Substitutions in a nanobody directed at lysine N-acyltransferase MbtK

The target was lysine N-acyltransferase MbtK from Streptomycetaceae, possibly represented by a single domain. Its site combined a charged helix face, an exposed strand and neighbouring loops. All structures and binding outcomes described here were computed, and none came from an assay.

Target sequence: MSPSSLSPRASTLAEAETVRLTPRHLRAGPTGPLAEAARWGAVALSAGRFSLHEIHPKRDVPLLHAWMNDPSIAHWWDLAGDEDVVRRHLATRALRAPGGCYLGCVDDEPISYWELYRADLDELARVYPARPHDVGIHLLVGPPAWRGRGIGSLLLRAVTELVLRAAPDTARVVAEPDVRNTISIAAFERAGFERVATLELPDKAAALMMRHRVPSEAGARP

Starting nanobody (VHH, 120 residues): EVQLVESGGGLVQPGGSLRLSCAASGFTVSNYRMAWFRQAPGKEREFVAESLPDDIIIYGASVVGRFTMSRDDSKNTVYLQMNSLRAEDTAVYYCAASDLSSYVRGPDYWGQGTLVTVSS

Predicted structure:
């Protein structure tokens, strides 16, 4: 519960001063479609049926803790440690304005962790030309057996389609992988994201990856 | 000019099956996002399934595991195989199509609908 957060979430019934943008930004608690991603249904993939599931901390923190302490995940996520590290992370994300954290499952087997959020209402919006209803995505593929076979890009395509269906006002989906994470950048590109800028963030230089709802919007000409 | 014609609706018992068809003319289904929606009496229209050009198929939560959508590009037709039907599946089922360039507004074309009644 950081009082210095500029994210509108906060919150709560308390309406932060920084959220005088629209009536929807003034509402407390989870609002909008990103908070309901477990209800978005499923995507049929070659690997099986993929869907997003609610995180139940008692059930799921041990699994997430194991994933966050995998060195290849910890390198980028920096959430290694005891279970309280993951528990605090989840609690902090729950305080952000419209969004949620989810397990991504194939045939009900958890294989991924997802963070969905309104990027236009997040601190990220201070460093790129955000548009209303931009949605941000963070992901990891947990089990080693599921990594390195193009699964990440397939899941990114699946989740991006779910977002665009569930959030009809959203024209763009964004992500900001570390510029050194060339594997992640390539996975975003294979999922139809374009690298549109480099962002200087406090903790990294990030590639701004962007997917538009209309596939040729960036290339369209009169 | 553009037409979507649904067929295959009818009366079926709980636990039964139906296959809906949507024949398209005036455009090529393989270039469009083809979708099924349904509307029960007194309720808002509900998303059922959508087939994207790249063989990605999205299902609504209420039908996952029971309904299967498919396309036959040679017949310019999409299908909805409905299994394990329940009373709550009673609705008018609509075929819809979205041109990628106008997807932001939702479906551009709608069929007339076909009624599915699950035994009551």

Numbering ran sequentially along each chain, without an antibody scheme. In the starting design, which was the initial lead, CDR2 residues Ile57 and Tyr59 made backbone hydrogen bonds to target strand residues Ala44 and Ala42. Binder Arg33, Glu50 and Asp54 formed salt bridges with target helix residues Glu161, Arg165 and Arg157, respectively, and binder Phe47, Leu52, Ile56 and Ile58 lay against the same helix.

Variant p.Tyr59Ser showed a large loss in predicted affinity. Binder Tyr59 had bonded through its backbone to target Ala42, whereas the serine variant could not be placed reliably. Serine has the same backbone groups, so the tyrosine side chain probably helped support this stretch of CDR2.

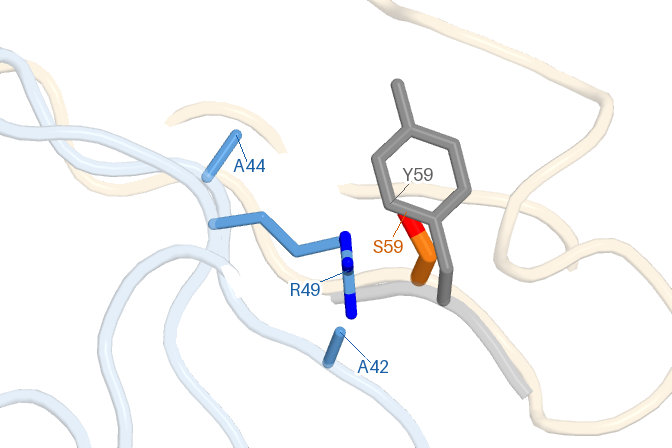
Close-up of p.Tyr59Ser, with the old side chain gray, the new one orange, and target Ala42, Ala44 and Arg49 blue. The close-ups each come from a single predicted structure, whose polar contacts are dashed; the description keeps to bonds found in a majority of the models.

Against the current lead, p.Ile57Trp was predicted to lose heavily on binding. Binder Ile57 had paired with the backbone of target Ala44, and no dependable complex emerged with tryptophan. The bulky indole may have hindered the close approach that strand pairing requires.

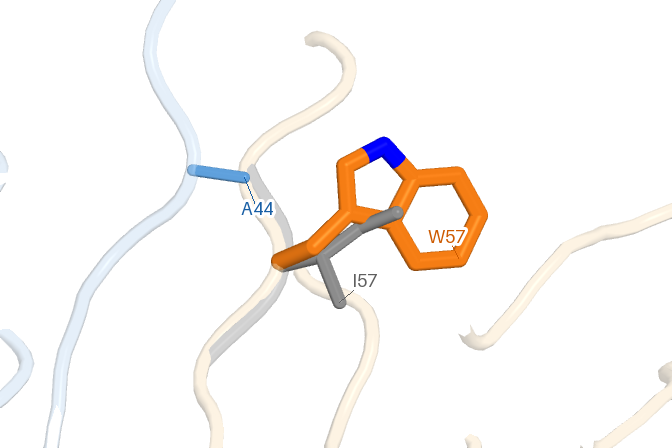
Variant p.Ile57Trp laid onto the lead's pose, with target Ala44.

The binder bearing p.Tyr59Leu was modelled to engage the target far less tightly than the current lead. Its position was uncertain, leaving the bond to target Ala42 unconfirmed. Hydrophobicity alone apparently could not replace the aromatic, hydroxyl-bearing tyrosine.

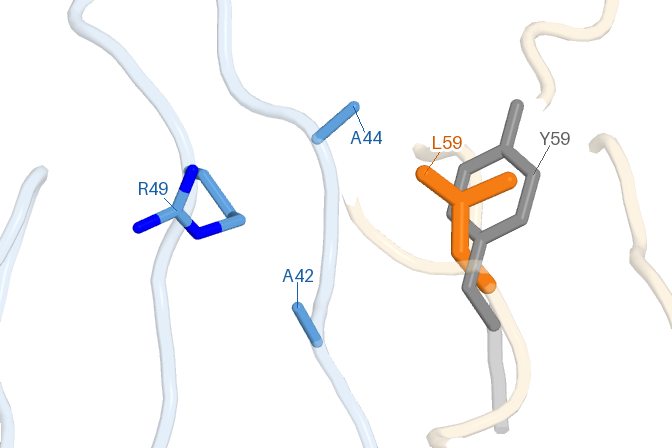
Substitution p.Tyr59Leu beside target Ala42, Ala44 and Arg49.

With p.Val104Trp installed, the nanobody was expected to be an inferior binder. In CDR3, Val104 had only grazed target Pro168 and Arg213, and the variant had no well-defined binding mode. This edge of the interface may have lacked room for a large ring.

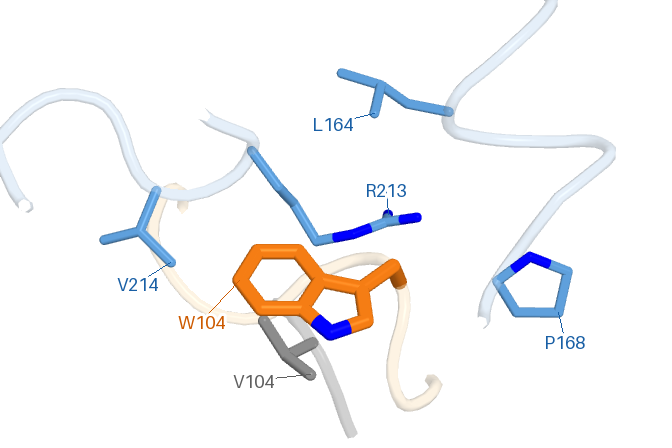
Variant p.Val104Trp laid onto the lead's pose, with target Leu164, Pro168, Arg213 and Val214.

The p.Arg33Ser + p.Ile58Arg variant was a far worse predicted binder than the current lead. Arg33 in CDR1 had formed a salt bridge with target Glu161, against which binder Ile58 also rested. No reliable complex showed the new arginine taking over that bridge, and the two effects could not be separated.

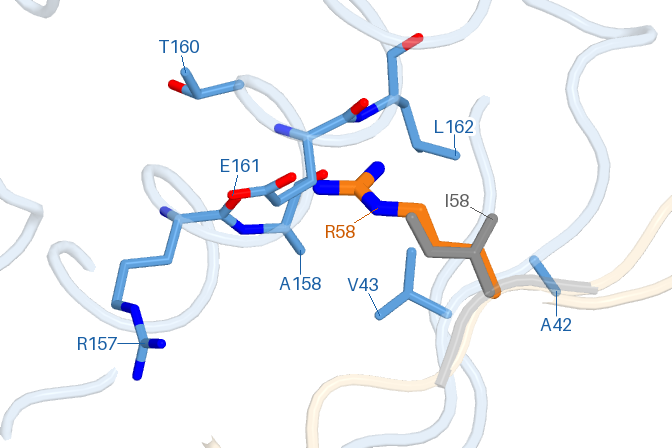
Substitution p.Ile58Arg overlaid on the lead's pose, with target residues including Val43, Arg157 and Glu161.

Variant p.Ile57Pro + p.Tyr59Arg gave a large loss in computed affinity. Both binder residues that paired with target Ala44 and Ala42 were replaced, and the docking became uncertain. Proline lacks an amide hydrogen and suits strands poorly, although removing the tyrosine might have been enough by itself.

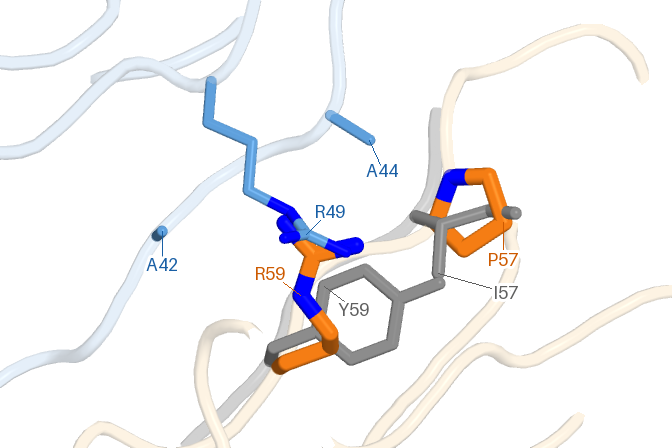
Variant p.Ile57Pro + p.Tyr59Arg laid onto the lead's pose, with target Ala42, Ala44 and Arg49.

Against the current lead, p.Leu52Tyr + p.Tyr103Arg lost by a wide margin in predicted binding. Binder Leu52 had rested against target Glu161, and CDR3 Tyr103 against target Arg213. The variant found no settled position; crowding by the new tyrosine and repulsion between arginines were both plausible causes.

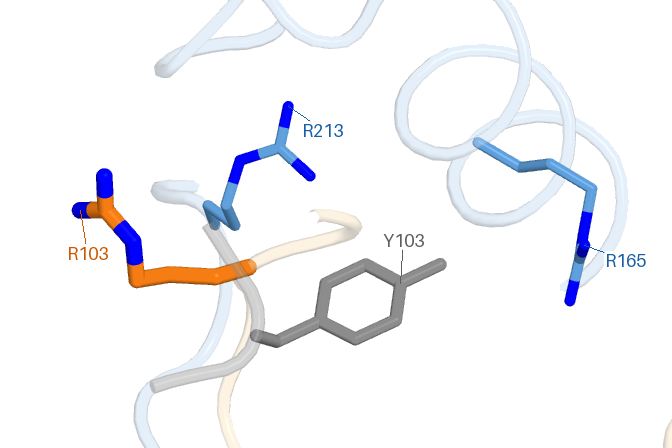
Substitution p.Tyr103Arg beside target Arg165 and Arg213.

The binder bearing p.Arg33Trp + p.Ile56Ser was predicted to engage the target much less tightly than the current lead. Tryptophan could not reproduce the salt bridge to target Glu161, and serine offered less nonpolar surface to target Arg157. Either change could have mattered, and no trustworthy structure distinguished them.

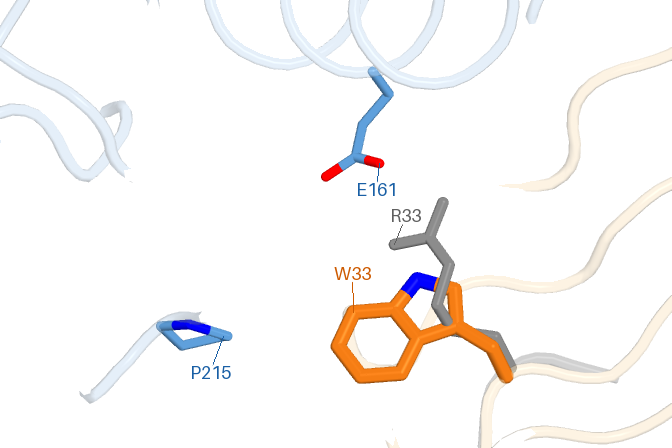
Substitution p.Arg33Trp overlaid on the lead's pose, with target Glu161 and Pro215.

With p.Leu100Gly installed, the nanobody was expected to be a superior binder, and it became the current lead. In CDR3, leucine had brushed target Val214 and Pro215, and glycine made similarly faint contact with Arg213 and Pro215. Elsewhere, binder Tyr103 gained a hydrogen bond to target Glu161, while binder Glu50 lost its packing against target Arg165. Glycine's backbone freedom may have let the loop settle more favorably.

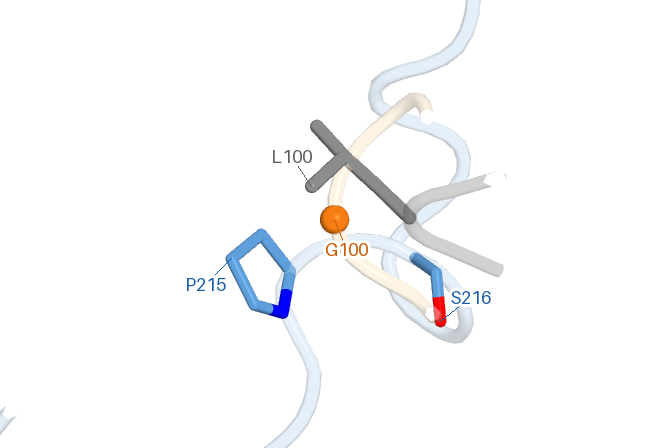
Substitution p.Leu100Gly beside target Pro215 and Ser216.

The p.Leu52Arg + p.Ile56Thr variant was computed to be a far worse binder than the current lead. Binder Leu52 had contacted target Glu161, and binder Ile56 had lain against target Leu154 and Arg157. Although arginine could in principle pair with glutamate, no credible complex formed. This patch seemed to favor aliphatic contacts along the stems of its charged side chains, but neither substitution was tested alone.

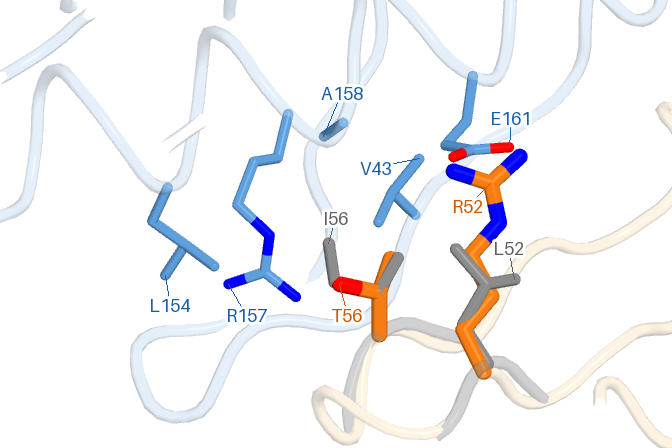
Variant p.Leu52Arg + p.Ile56Thr laid onto the lead's pose, with target residues including Leu154, Arg157 and Glu161.

Variant p.Asp108Asn produced essentially no change in predicted affinity and was not carried forward. Neither residue at this CDR3 position held a persistent target contact, which probably made the charge unimportant in this design. Binder Tyr103 stopped resting against target Arg213, without evident cost.

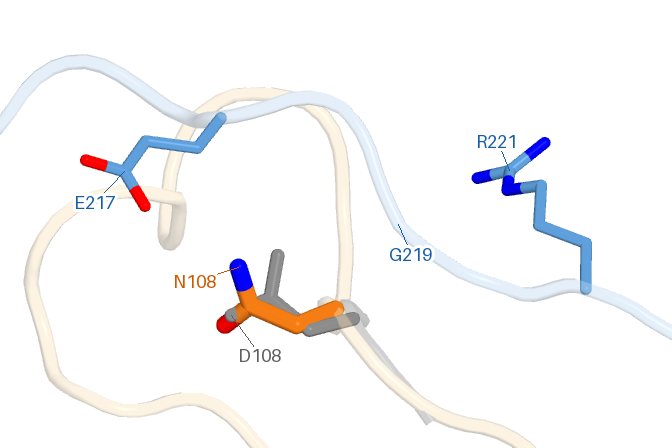
Substitution p.Asp108Asn with target Glu217, Gly219 and Arg221.

Against the current lead, p.Ser101Asp + p.Val104Gly won on predicted binding, and both CDR3 substitutions were kept. Binder Ser101 had lacked a stable contact. Asp101 formed a salt bridge with target Arg211, lay against Arg213 and Val214, and hydrogen-bonded to the Val214 backbone through both main chain and side chain. Binder Gly104 only skimmed target Pro168, and binder Asp108 gained a hydrogen bond to target Ser216.

These gains apparently outweighed the loss of the bond from binder Tyr103 to target Glu161, as well as the approach of binder Asp101 and Asp99 to the like charges of target Glu161 and Glu217. The contacts pointed to the new aspartate as an anchor, but glycine may have allowed the loop to reach that position, so neither could be credited alone.

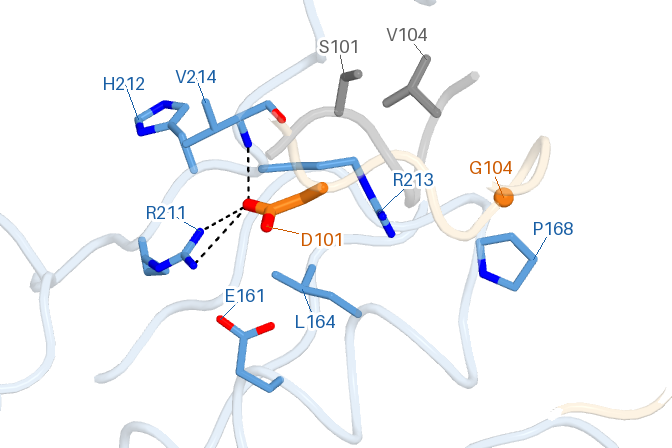
Variant p.Ser101Asp + p.Val104Gly with target residues including Glu161, Pro168, Arg211, Arg213 and Val214.

The binder bearing p.Tyr59Thr was modelled to engage the target less tightly than the current lead and was set aside. Threonine kept the backbone hydrogen bond to target Ala42, so the contacts did not explain the loss. Together with the serine and leucine variants, it suggested a role for the tyrosine side chain itself.

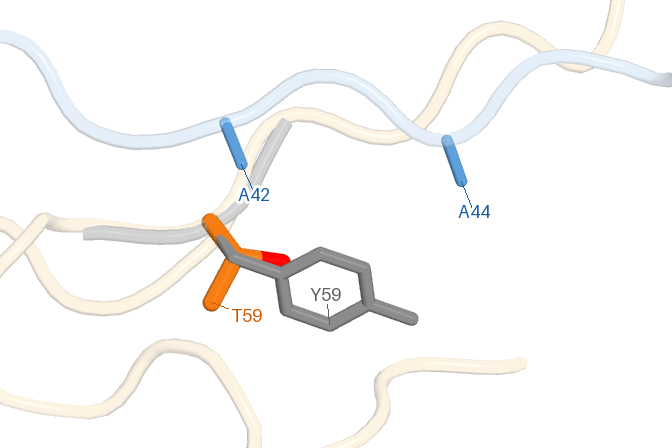
Substitution p.Tyr59Thr beside target Ala42 and Ala44.

With p.Leu52Asn + p.Asp108Gln installed, the nanobody was expected to be a markedly inferior binder. Binder Leu52 had leaned on target Glu161, while binder Asp108 had bonded to target Ser216 and contacted Ala218. The variant could not be positioned with confidence. Lost nonpolar contact was one possible cause, but position 108 was now engaged and may no longer have tolerated change.

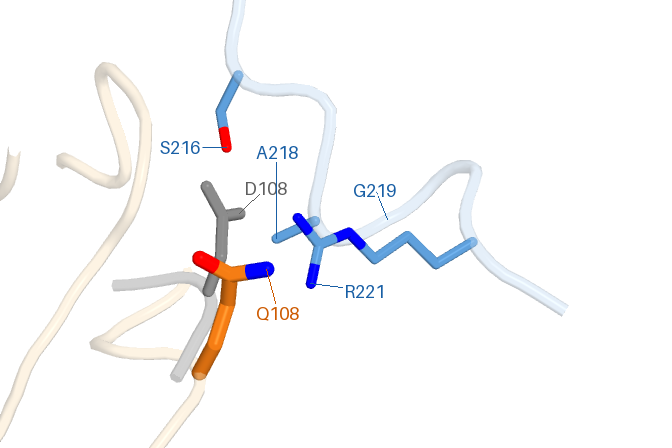
Substitution p.Asp108Gln with target Ser216, Ala218, Gly219 and Arg221.

The p.Ile57Thr + p.Ser102Asp variant was a better predicted binder than the current lead and replaced it. Binder Thr57 preserved the backbone bond to target Ala44, perhaps because threonine, like isoleucine, is compact, beta-branched and suited to strands. At binder position 102, light contact with target Arg213 and Ser216 shifted to Arg213 and Val214. Negative charge near that arginine may have helped, but the contacts neither explained the gain clearly nor assigned it to one substitution.

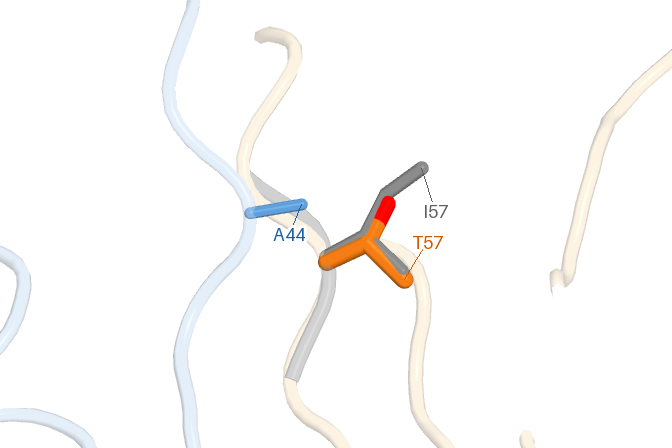
Substitution p.Ile57Thr beside target Ala44.

The best design overall carried p.Ile57Thr + p.Leu100Gly + p.Ser101Asp + p.Ser102Asp + p.Val104Gly. It was predicted to bind far better than the starting nanobody, with a confidently modelled interface.

Final sequence: EVQLVESGGGLVQPGGSLRLSCAASGFTVSNYRMAWFRQAPGKEREFVAESLPDDITIYGASVVGRFTMSRDDSKNTVYLQMNSLRAEDTAVYYCAASDGDDYGRGPDYWGQGTLVTVSS

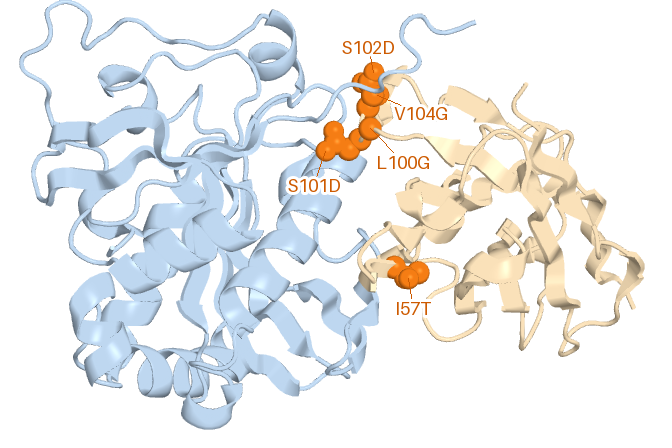
The whole final complex, with the target pale blue, the binder pale orange and the side chains that differ from the start as orange spheres.

Along the target strand, the predictions favored backbone pairing with Ala44 and Ala42, supplied by a beta-branched residue at binder position 57 and tyrosine at 59. On the target helix, they favored retaining binder Arg33, Glu50 and Asp54 opposite Glu161, Arg165 and Arg157, surrounded by the nonpolar binder residues Phe47, Leu52, Ile56 and Ile58. Binder Tyr103 completed this patch in the best design, bonding again to target Glu161 and resting against Leu164 and Arg165.

In CDR3, the predictions favored an acidic loop with glycines at 100 and 104. Binder Asp101 met target Arg211 and Val214, binder Asp99 and Asp108 bonded to target Ser216, and binder Arg105 and Tyr109 reached target Arg221 and Ala218. The changes to avoid were tryptophan at binder position 57 or 104 and every tested replacement of Tyr59. Changes at binder positions 33, 52, 56, 58 and 103 were also disfavored, although that evidence came only from paired substitutions.